# Reading an Antibody Interface on a RelE/StbE-Family Toxin

The target was a bacterial toxin, the mRNA interferase of a type II toxin-antitoxin system, RelE/StbE family. Such toxins stop growth by cutting messenger RNA.

Target: MIRVIYARAFDKQYKKLPAPLRLKFKERRDIFLEDPLSPILNKHKLHGEYGGLFGINVTGDYRAVYRNIDEETIEFIAIGTHHQLYGS

The binder was an antibody Fv, one heavy and one light variable domain, numbered sequentially along each chain.

Starting design: VH: EVQLLESGGGLVQPGGSLRLSCAASGFTFSDYAMMWVRQAPGKGLEWVSSINKGGSSTFYADTVKGRFTISRDNSKNTLYLQMNSLRAEDTAVYYCARGRGSSPALILYWGQGTLVTVSS VL: QSALTQPASVSGSPGQSITISCTGTSSVNLGKNYVSWYQQHPGKAPKLMIYDDDERRSGVSNRFSGSKSGNTASLTISGLQAEDEADYYCSSYVSRSTLVFGTGTKVTVL

The two are predicted to dock like this:
């Protein structure tokens, strides 16, 4: 089983989300733990200041950012809209 | 400590059958995708088959479709490969492999392999 | 299922850097799929070295690095050492069903 940890910045952002969006993230996290390459996640490498990190889709607009700690552990770094995370 | 121990290899005539087993320990077997990968003597690695953690989804290389069947018994922590209609080109070391969690996309652990020789 | 293309052999002297290429096929576009690298010493099972194009497995020396540009992935070994003499395979998982390996590269340390 892939282990999940959460950065402090992620926790602060997550707490500000409406409850339906928090539930949607939990659904996507559970899909990620089963299959990180599931098409609904749209796993993609990030660039610029998020270089070396990955994005997944939570909704059409919301994204979660993660990094690999090791081959069996990941850390969610940030969550927000595409604009909030990437500025465009 | 993750351990994968293959057995059931040996010498078999063309057209014959053989069943490989892989005994797993050191992890919760039912949480993981499992695979078979083979390597002919002096040759490269070739993926053979994959099975999801529940056993409901199986996938095969074109070279073995219709002849090989992957299965698992989660109550016995054992992965199987039933090989039928064996051919000389099936001669290889067969490795049991464990994925990363439920994903068969990446192999984190390999067994030591078991040799299958198909010869007249 | 076509194997990914690798050079048959690459050699270098101790302390040098070498690079092993891995090129996708018409059916396996490495620009759209993640690449992993495995090391295999003679008589041993393979060992994962790099995953997700450039992530090192825990315990793998930072002398090993992965990169990818377009349809070509590369494994670079810097500070080449005798124990690096082995066969190296790239791999990619495609169509959520199929694991594909490269043809393999024998690394010789002079």
């Amino acid at each position: 089983m892939i282990r999940v940890i959460y950065a402090r910045a992620f926790d602060k952002q997550y707490k500000k989300l409406p409850a339906p969006l928090r539930l949607k993230f939990k659904e996507r996290r559970d899909i990620f733990l089963e299959d990180p390459l599931s098409p609904i996640l749209n796993k993609h490498k990030l660039h610029g200041e998020y270089g070396g990190l990955f994005g997944i889709n939570v909704t059409g607009d919301y994204r979660a950012v993660y990094r690999n700690i090791d081959e069996e552990t990941i850390e969610f770094i940030a969550i927000g809209t595409h604009h909030q995370l990437y500025g465009s | 400590e993750v351990q994968l121990l293959e057995s059931g290899g040996g010498l078999v005539q063309p057209g014959g059958s053989l069943r490989l087993s892989c005994a797993a320990s050191g992890f919760t077997f039912s949480d993981y995708a499992m695979m078979w990968v083979r390597q002919a003597p002096g040759k490269g690695l070739e993926w053979v088959s994959s099975i999801n953690k529940g056993g409901s989804s199986t996938f095969y290389a074109d070279t073995v479709k219709g002849r090989f069947t992957i299965s698992r018994d989660n109550s016995k922590n054992t992965l199987y490969l039933q090989m039928n209609s064996l051919r000389a080109e099936d001669t290889a070391v067969y490795y049991c492999a464990r994925g990363r969690g439920s994903s068969p996309a990446l192999i984190l652990y390999w067994g030591q392999g078991t040799l299958v020789t198909v010869s007249s | 299922q076509s194997a990914l293309t690798q050079p048959a052999s690459v050699s270098g002297s101790p302390g040098q850097s070498i690079t092993i290429s891995c090129t996708g096929t018409s059916s396996v576009n490495l620009g759209k799929n993640y690449v992993s690298w495995y090391q295999q010493h003679p008589g041993k099972a393979p060992k994962l070295m790099i995953y997700d194009d450039d992530e090192r497995r825990s315990g793998v020396s930072n002398r090993f690095s992965g990169s990818k540009s377009g349809n070509t992935a590369s494994l670079t070994i810097s500070g080449l050492q005798a124990e690096d003499e082995a066969d190296y395979y790239c791999s990619s998982y495609v169509s959520r069903s199929t694991l594909v390996f490269g043809t393999g590269t024998k690394v010789t340390v002079l």

Every structure here was predicted, and the verdicts on binding were computed from those structures; nothing was measured at the bench.

In the starting model, the light chain covered a strand patch of the target where Lys43 and Lys45 lie beside Phe54. Light Tyr34 packed there, and light Asp52, Asp53 and Asp54 supplied negative charge. Light Tyr51, Arg57 and Ser58 met target Glu71, while light Arg96 paired with target Asp35. The heavy chain faced acidic residues: Lys53 paired with target Glu34 and Arg98 with target Glu72, Leu108 packed on target Glu71 and Glu72, and Tyr32 bonded to the backbone of target Met1.

Each design below was compared with the parent, the best design so far.

## 1. Heavy L108Y, light Y51S, light D52E

This design changed heavy CDR-H3 (L108Y), the light framework (Y51S) and CDR-L2 (D52E), and was predicted to bind far worse. The parent stayed. The model settled on no reliable arrangement, so there were no new contacts to compare. In the parent, Leu108 packed on target Glu71 and Glu72, Tyr51 on Asn68 and Glu71, and Asp52 paired with Lys43. Serine has no ring to replace tyrosine's, which may have contributed, but the three mutations were not separated.

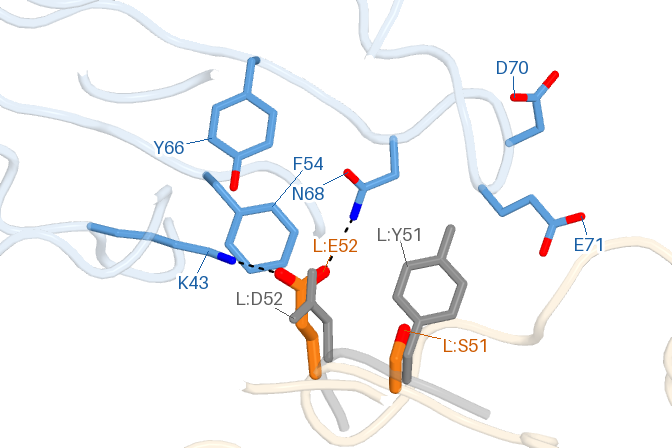
Close-up of light D52E and Y51S near target Lys43, Phe54, Asn68 and Glu71, with the old side chains gray, the new ones orange and the target blue. In every panel, a dashed line is a polar contact in that particular model; the discussion ignores those that don't recur across predictions.

## 2. Light D53Y, light E55D

With D53Y and E55D, both in CDR-L2, the design was predicted to bind worse than the parent, which was kept. Asp53 had paired with target Lys45; Tyr53 made no lasting contact. Asp55 gained a hydrogen bond to target Asn68, where Glu55 had made only slight contacts. Light Tyr34 and Asp52 also lost contacts with Lys45. A likely reason is that neutral tyrosine could not replace aspartate's charge beside a lysine.

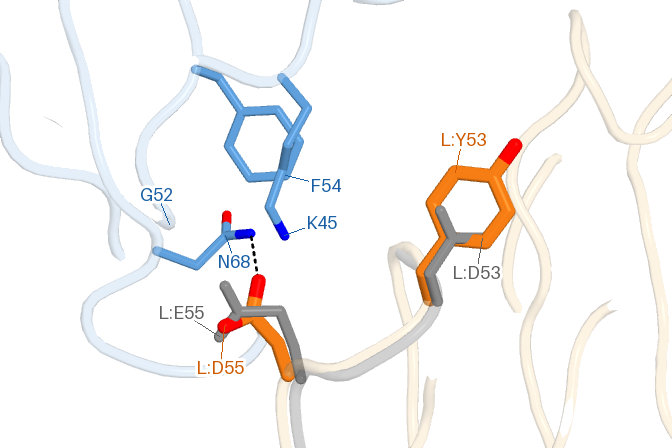
Close-up of light E55D and D53Y with target Lys45, Gly52, Phe54 and Asn68.

## 3. Light Y51F, light E55Q

Y51F in the framework and E55Q in CDR-L2 gave a design predicted to bind better, and both mutations were carried forward. Phe51 kept the packing on target Asn68 and Glu71 but, lacking a hydroxyl, lost the hydrogen bonds to the backbone of Asp70 and Glu71. Gln55 packed on target Phe54 and bonded to Asn68, firmer contacts than Glu55 had made. Those gains may explain the result, though the pair was tested together.

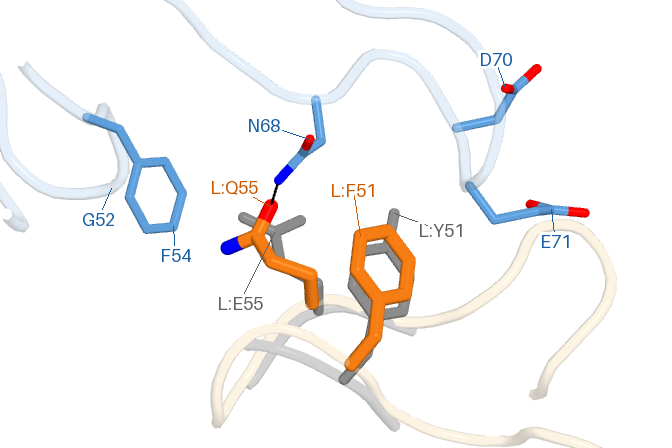
Close-up of light Y51F and E55Q with target Phe54, Asn68, Asp70 and Glu71.

## 4. Heavy D31E, heavy S102D, heavy Y109D

Three heavy-chain mutations, D31E in CDR-H1 plus S102D and Y109D in CDR-H3, left predicted binding about level with the parent, which stood. Glu31 stayed at the edge of target Met1, as Asp31 had. Ser102 had bonded to target Glu34; Asp102 kept a backbone-to-backbone bond there but set a second negative charge beside it. Tyr109 had scarcely met Glu72, and Asp109 made no lasting contact. Heavy Tyr32 gained a bond to Glu72 while Arg100 lost one to the backbone of Glu71, so gains and losses may have offset each other.

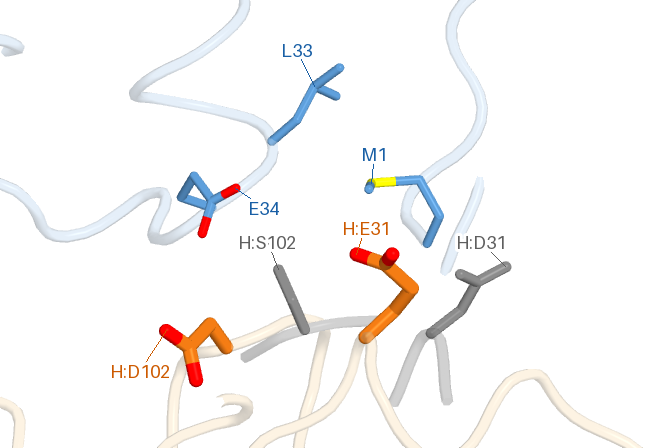
Close-up of heavy S102D and D31E with target Met1, Leu33 and Glu34.

## 5. Light Y34D, light R96Y

Combining Y34D in CDR-L1 with R96Y in CDR-L3 produced a design predicted to bind far worse, so neither was kept. Tyr34 had packed on target Leu37, Lys43, Lys45 and Phe54; Asp34 kept only a salt bridge with Lys43. Tyr96 replaced Arg96's salt bridge to target Asp35 with a hydrogen bond, and packed on Asp35 and Leu37. The loss of the ring at 34 probably mattered, since a small charged side chain cannot cover the same patch.

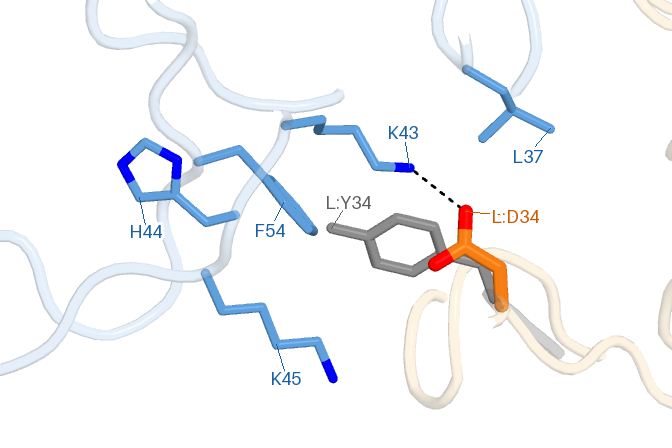
Close-up of light Y34D with target Leu37, Lys43, His44, Lys45 and Phe54.

## 6. Heavy D31A, heavy S102G, light N33K

The next design joined D31A in CDR-H1, S102G in CDR-H3 and N33K in CDR-L1. It was predicted to bind better and became the parent with all three. Ala31 gave up a marginal contact with target Met1, and residue 33 touched nothing steadily before or after. Gly102 lost the serine's side-chain contacts with target Glu34 but bonded to it backbone to backbone. Neighboring heavy Ser103 gained a similar bond and packed on Asp35. This closer backbone contact may have helped, but no single mutation can be credited.

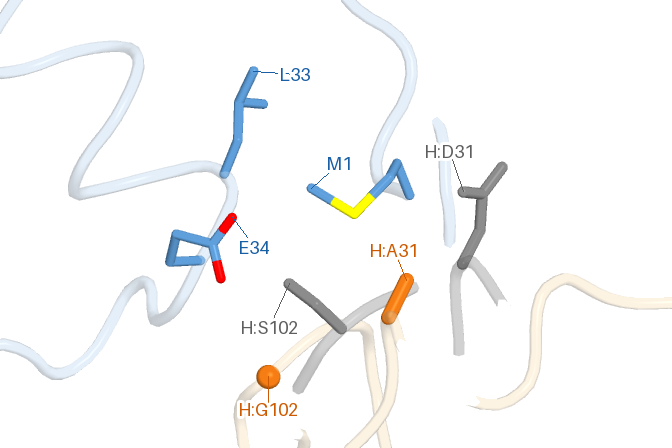
Close-up of heavy S102G and D31A with target Met1, Leu33 and Glu34.

## 7. Heavy Y32F, heavy G101N, light Y93F

Y32F in CDR-H1, G101N in CDR-H3 and Y93F in CDR-L3 together made no clear difference to predicted binding, and the parent remained. Phe32 packed on target Met1 but lost tyrosine's bond to its backbone. Asn101 made new contacts with Ile2, Pro36 and the backbone of Leu33, where Gly101 had made none. Against that, Phe93 lost the packing on Leu37, and heavy Arg100 lost its bonds to Asn68 and the backbone of Glu71. The new contacts may simply have balanced the lost ones.

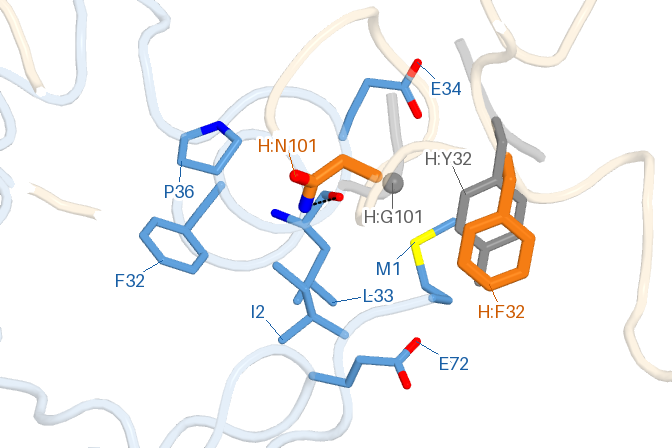
Close-up of heavy G101N and Y32F with target Met1, Ile2, Leu33 and Pro36.

## 8. Light F51Y, light R96S

Here F51Y restored the original framework tyrosine and R96S shortened a CDR-L3 side chain; predicted binding was much the same, and the parent was kept. Tyr51 regained its bonds to the backbone of target Asp70 and Glu71 while packing as Phe51 had. Ser96 lost arginine's salt bridge with Asp35 but kept a hydrogen bond to it and packing on Leu37. That remaining contact may have softened the loss of charge.

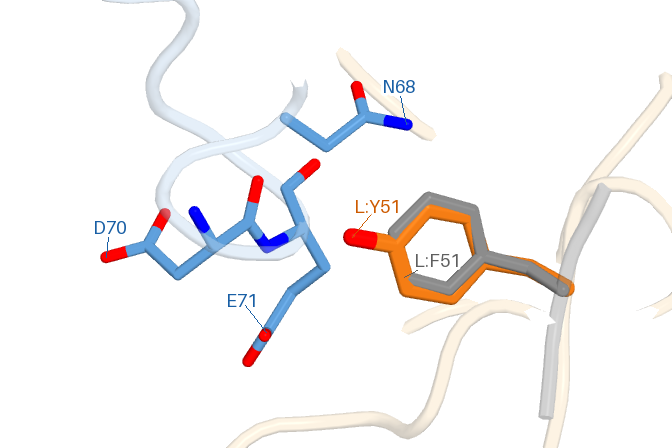
Close-up of light F51Y with target Asn68, Asp70 and Glu71.

## 9. Heavy L108R, light D52R, light R96K

L108R in CDR-H3, D52R in CDR-L2 and R96K in CDR-L3 yielded a design predicted to bind far worse, and the parent stayed. No dependable arrangement emerged, so the new contacts could not be read. In the parent, Asp52 paired with target Lys43. Arginine there would put positive charge near positive charge, a plausible cause, though the other two mutations may have contributed.

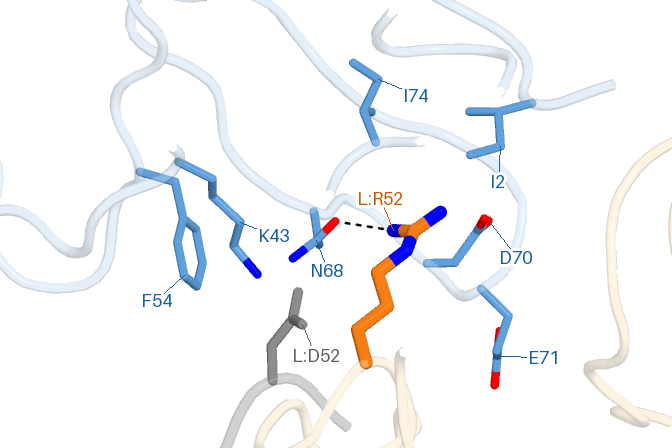
Close-up of light D52R with target Lys43, Phe54, Asn68 and Glu71.

## 10. Heavy R100K, light F51W

R100K in CDR-H3 and F51W in the light framework came together in a design predicted to bind worse; the parent was retained. Arg100 had packed on target Ile2 and bonded to Asn68 and the backbone of Glu71, while Lys100 kept only the packing. Trp51 still packed on Asn68 and Glu71, and added Asp70. The lost hydrogen bonds at 100 are a possible reason, as lysine offers fewer groups for them than arginine.

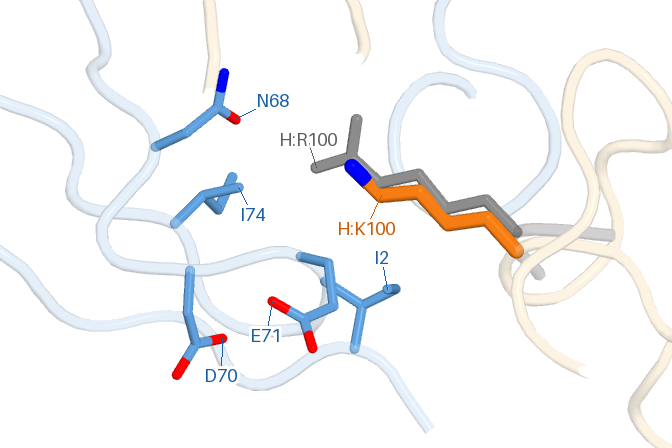
Close-up of heavy R100K with target Ile2, Asn68, Asp70 and Glu71.

## 11. Heavy K53R, light R96S

Pairing K53R in CDR-H2 with R96S in CDR-L3 left predicted binding roughly unchanged, so the parent held. Arg53 kept the salt bridge with target Glu34 and also packed on it, as expected when one positive side chain replaces another. Ser96 again exchanged the salt bridge with Asp35 for a hydrogen bond. Heavy Tyr32 gained packing on Met1, and Ser103 lost its packing on Asp35.

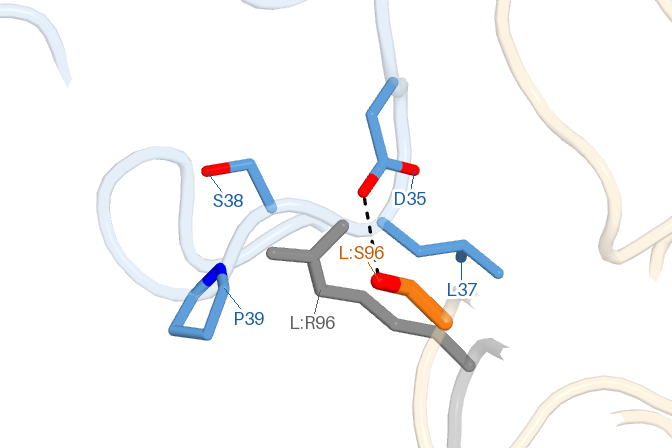
Close-up of light R96S with target Asp35, Leu37, Ser38 and Pro39.

## 12. Heavy S103L, light S58K

For S103L in CDR-H3 with S58K in CDR-L2, the prediction was binding on a par with the parent, which remained. Leu103 packed on target Pro36 and Leu37, a natural match for a greasy side chain, but gave up Ser103's backbone bond with Glu34 and packing on Asp35. Lys58 lost serine's side-chain bond to Glu71, kept the one made by its own backbone, and packed on Asp70. One set of contacts seems to have replaced another.

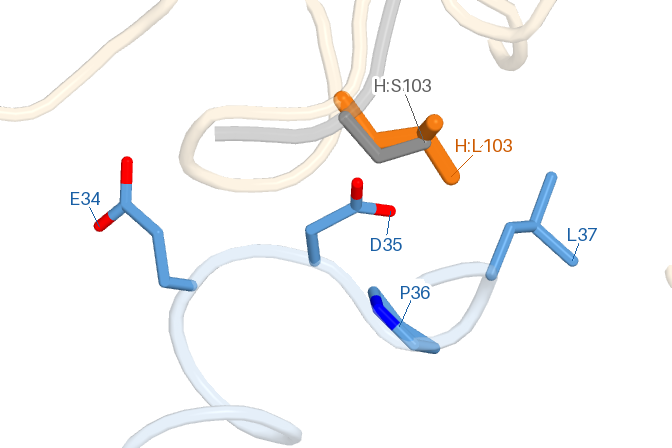
Close-up of heavy S103L with target Glu34, Asp35, Pro36 and Leu37.

## 13. Light F51H, light D52Y

The neighboring mutations F51H and D52Y made a design predicted to bind far worse, and the parent was kept. His51 only grazed target Glu71, where Phe51 had packed on Asn68 and Glu71. Tyr52 packed on Lys43 but, being neutral, could not keep aspartate's salt bridge with it, a likely part of the loss. Light Arg57 also lost its salt bridge with Glu71, and heavy Ser103 its contacts with Glu34 and Asp35.

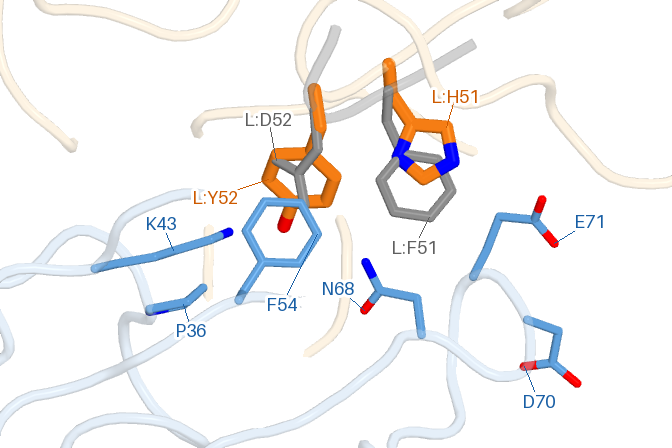
Close-up of light D52Y and F51H with target Lys43, Phe54, Asn68 and Glu71.

## 14. Light F51G, light Y93W

F51G in the framework and Y93W in CDR-L3 gave a design predicted to bind far worse; the parent went on unchanged. Gly51, with no side chain to pack, lost contact with target Asn68 and Glu71. Trp93 still packed on Leu37, so the hole at 51 is the likelier cause. Heavy Arg100 also lost its contacts with Ile2, Asn68 and Glu71, while heavy Tyr32 gained contacts with Met1 and Glu72.

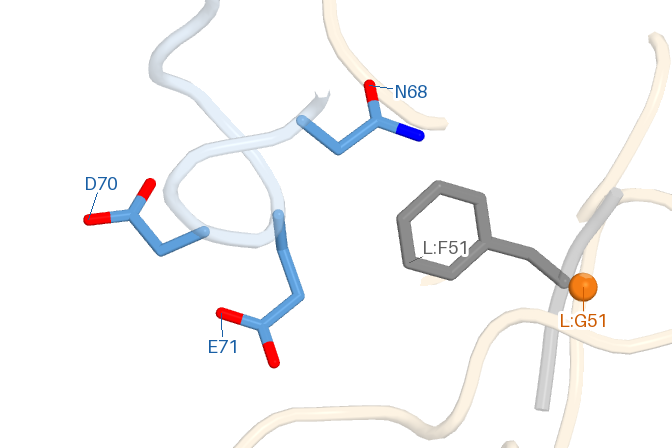
Close-up of light F51G with target Asn68, Asp70 and Glu71.

## 15. Heavy Y32E, light Y34W

With Y32E in CDR-H1 and Y34W in CDR-L1, the design was predicted to bind better, and both mutations entered the parent. Glu32 kept a bond to the backbone of target Met1 but sat near Glu72, a like charge. Trp34 packed on Lys43, His44, Lys45 and Phe54, giving up tyrosine's contact with Leu37 and its bond to the backbone of Lys43. The larger aromatic surface may have outweighed these losses and those of light Asp53 and heavy Ser103, though the pair was not split.

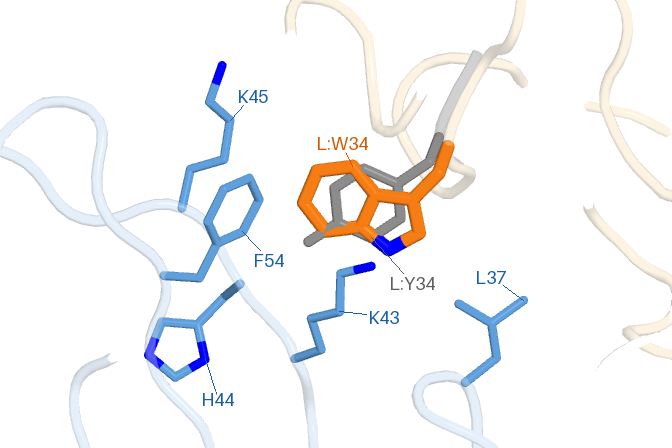
Close-up of light Y34W with target Leu37, Lys43, His44, Lys45 and Phe54.

## 16. Heavy R98K, light Y93V

R98K in CDR-H3 and Y93V in CDR-L3 brought no real change in predicted binding, and the parent stayed in place. Lys98 kept the salt bridge with target Glu72, and Val93 still packed on Leu37. Each replacement preserved the character of its contact, positive at 98 and nonpolar at 93, which fits the even result.

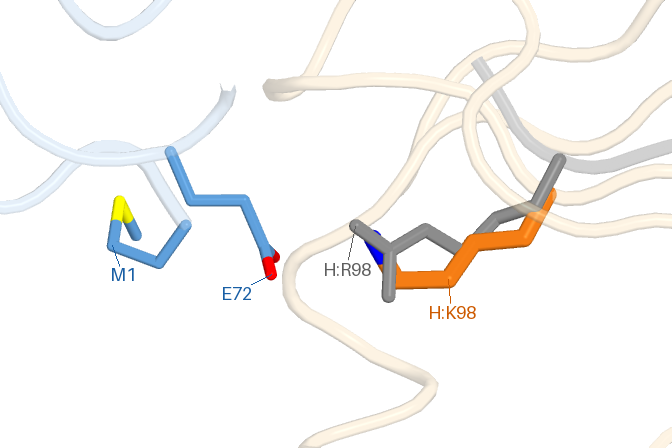
Close-up of heavy R98K with target Met1 and Glu72.

## 17. Heavy E32Y, light F51Y

Two reversions, E32Y in CDR-H1 and F51Y in the framework, were predicted to bind about as well as the parent, which was not replaced. Tyr32 kept the bond to the backbone of target Met1 and packed on that residue, away from any like charge. Tyr51 regained its bonds to the backbone of Asp70 and Glu71. Heavy Gly102 lost its backbone bond with Glu34, which may have offset these gains.

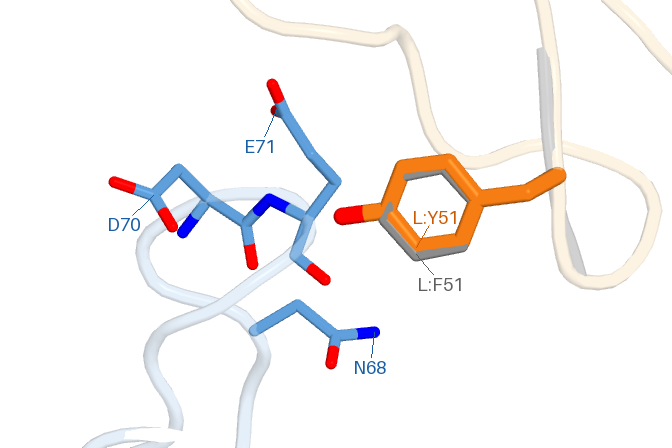
Close-up of light F51Y with target Asn68, Asp70 and Glu71.

## The final design

The best design was the parent set in section 15. It differed from the start by heavy D31A, Y32E and S102G, and light N33K, Y34W, Y51F and E55Q, and was predicted to bind far better than the start.

Final design: VH: EVQLLESGGGLVQPGGSLRLSCAASGFTFSAEAMMWVRQAPGKGLEWVSSINKGGSSTFYADTVKGRFTISRDNSKNTLYLQMNSLRAEDTAVYYCARGRGGSPALILYWGQGTLVTVSS VL: QSALTQPASVSGSPGQSITISCTGTSSVNLGKKWVSWYQQHPGKAPKLMIFDDDQRRSGVSNRFSGSKSGNTASLTISGLQAEDEADYYCSSYVSRSTLVFGTGTKVTVL

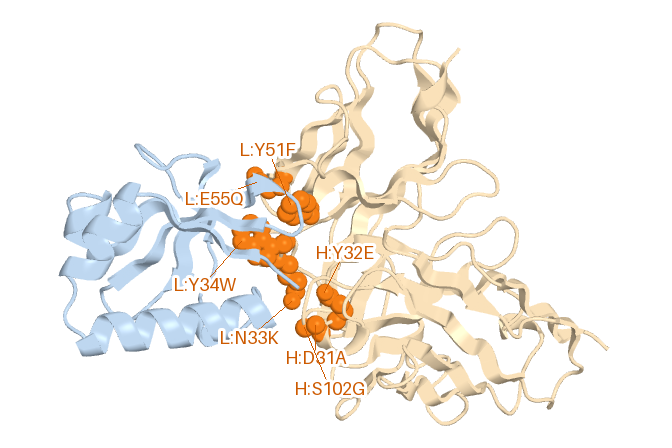
The whole final complex, target pale blue and binder pale orange, with the side chains that differ from the start as orange spheres.

## What this target wants from a binder

The predictions favor a light chain that lays a broad aromatic side chain at 34 over target Lys43, Lys45 and Phe54. Tryptophan was in a better design, and aspartate in a far worse one. Beside it, aspartate at light 52 looks hard to replace: glutamate, arginine and tyrosine all appeared in far worse designs, though always with other mutations.

Light 51 favors phenylalanine or tyrosine, which performed alike. Serine, glycine and histidine came with large losses, and tryptophan with a smaller one, again never alone. Glutamine at light 55 suits Phe54 and Asn68, although its share of the gain is unproven.

On the heavy chain, positive charge suits positions 53 and 98, facing target Glu34 and Glu72, and lysine or arginine served at both. Arginine looks preferable to lysine at 100, and leucine is the safer choice at 108, where tyrosine and arginine both accompanied far worse predictions. Glycine at 102 is compatible with close backbone contact at Glu34.

Other positions were forgiving. Light 96 tolerated serine despite losing a salt bridge, light 93 accepted several side chains, and heavy 32 worked as tyrosine, phenylalanine or glutamate. The main things to avoid are positive charge facing Lys43 and small side chains at light 51.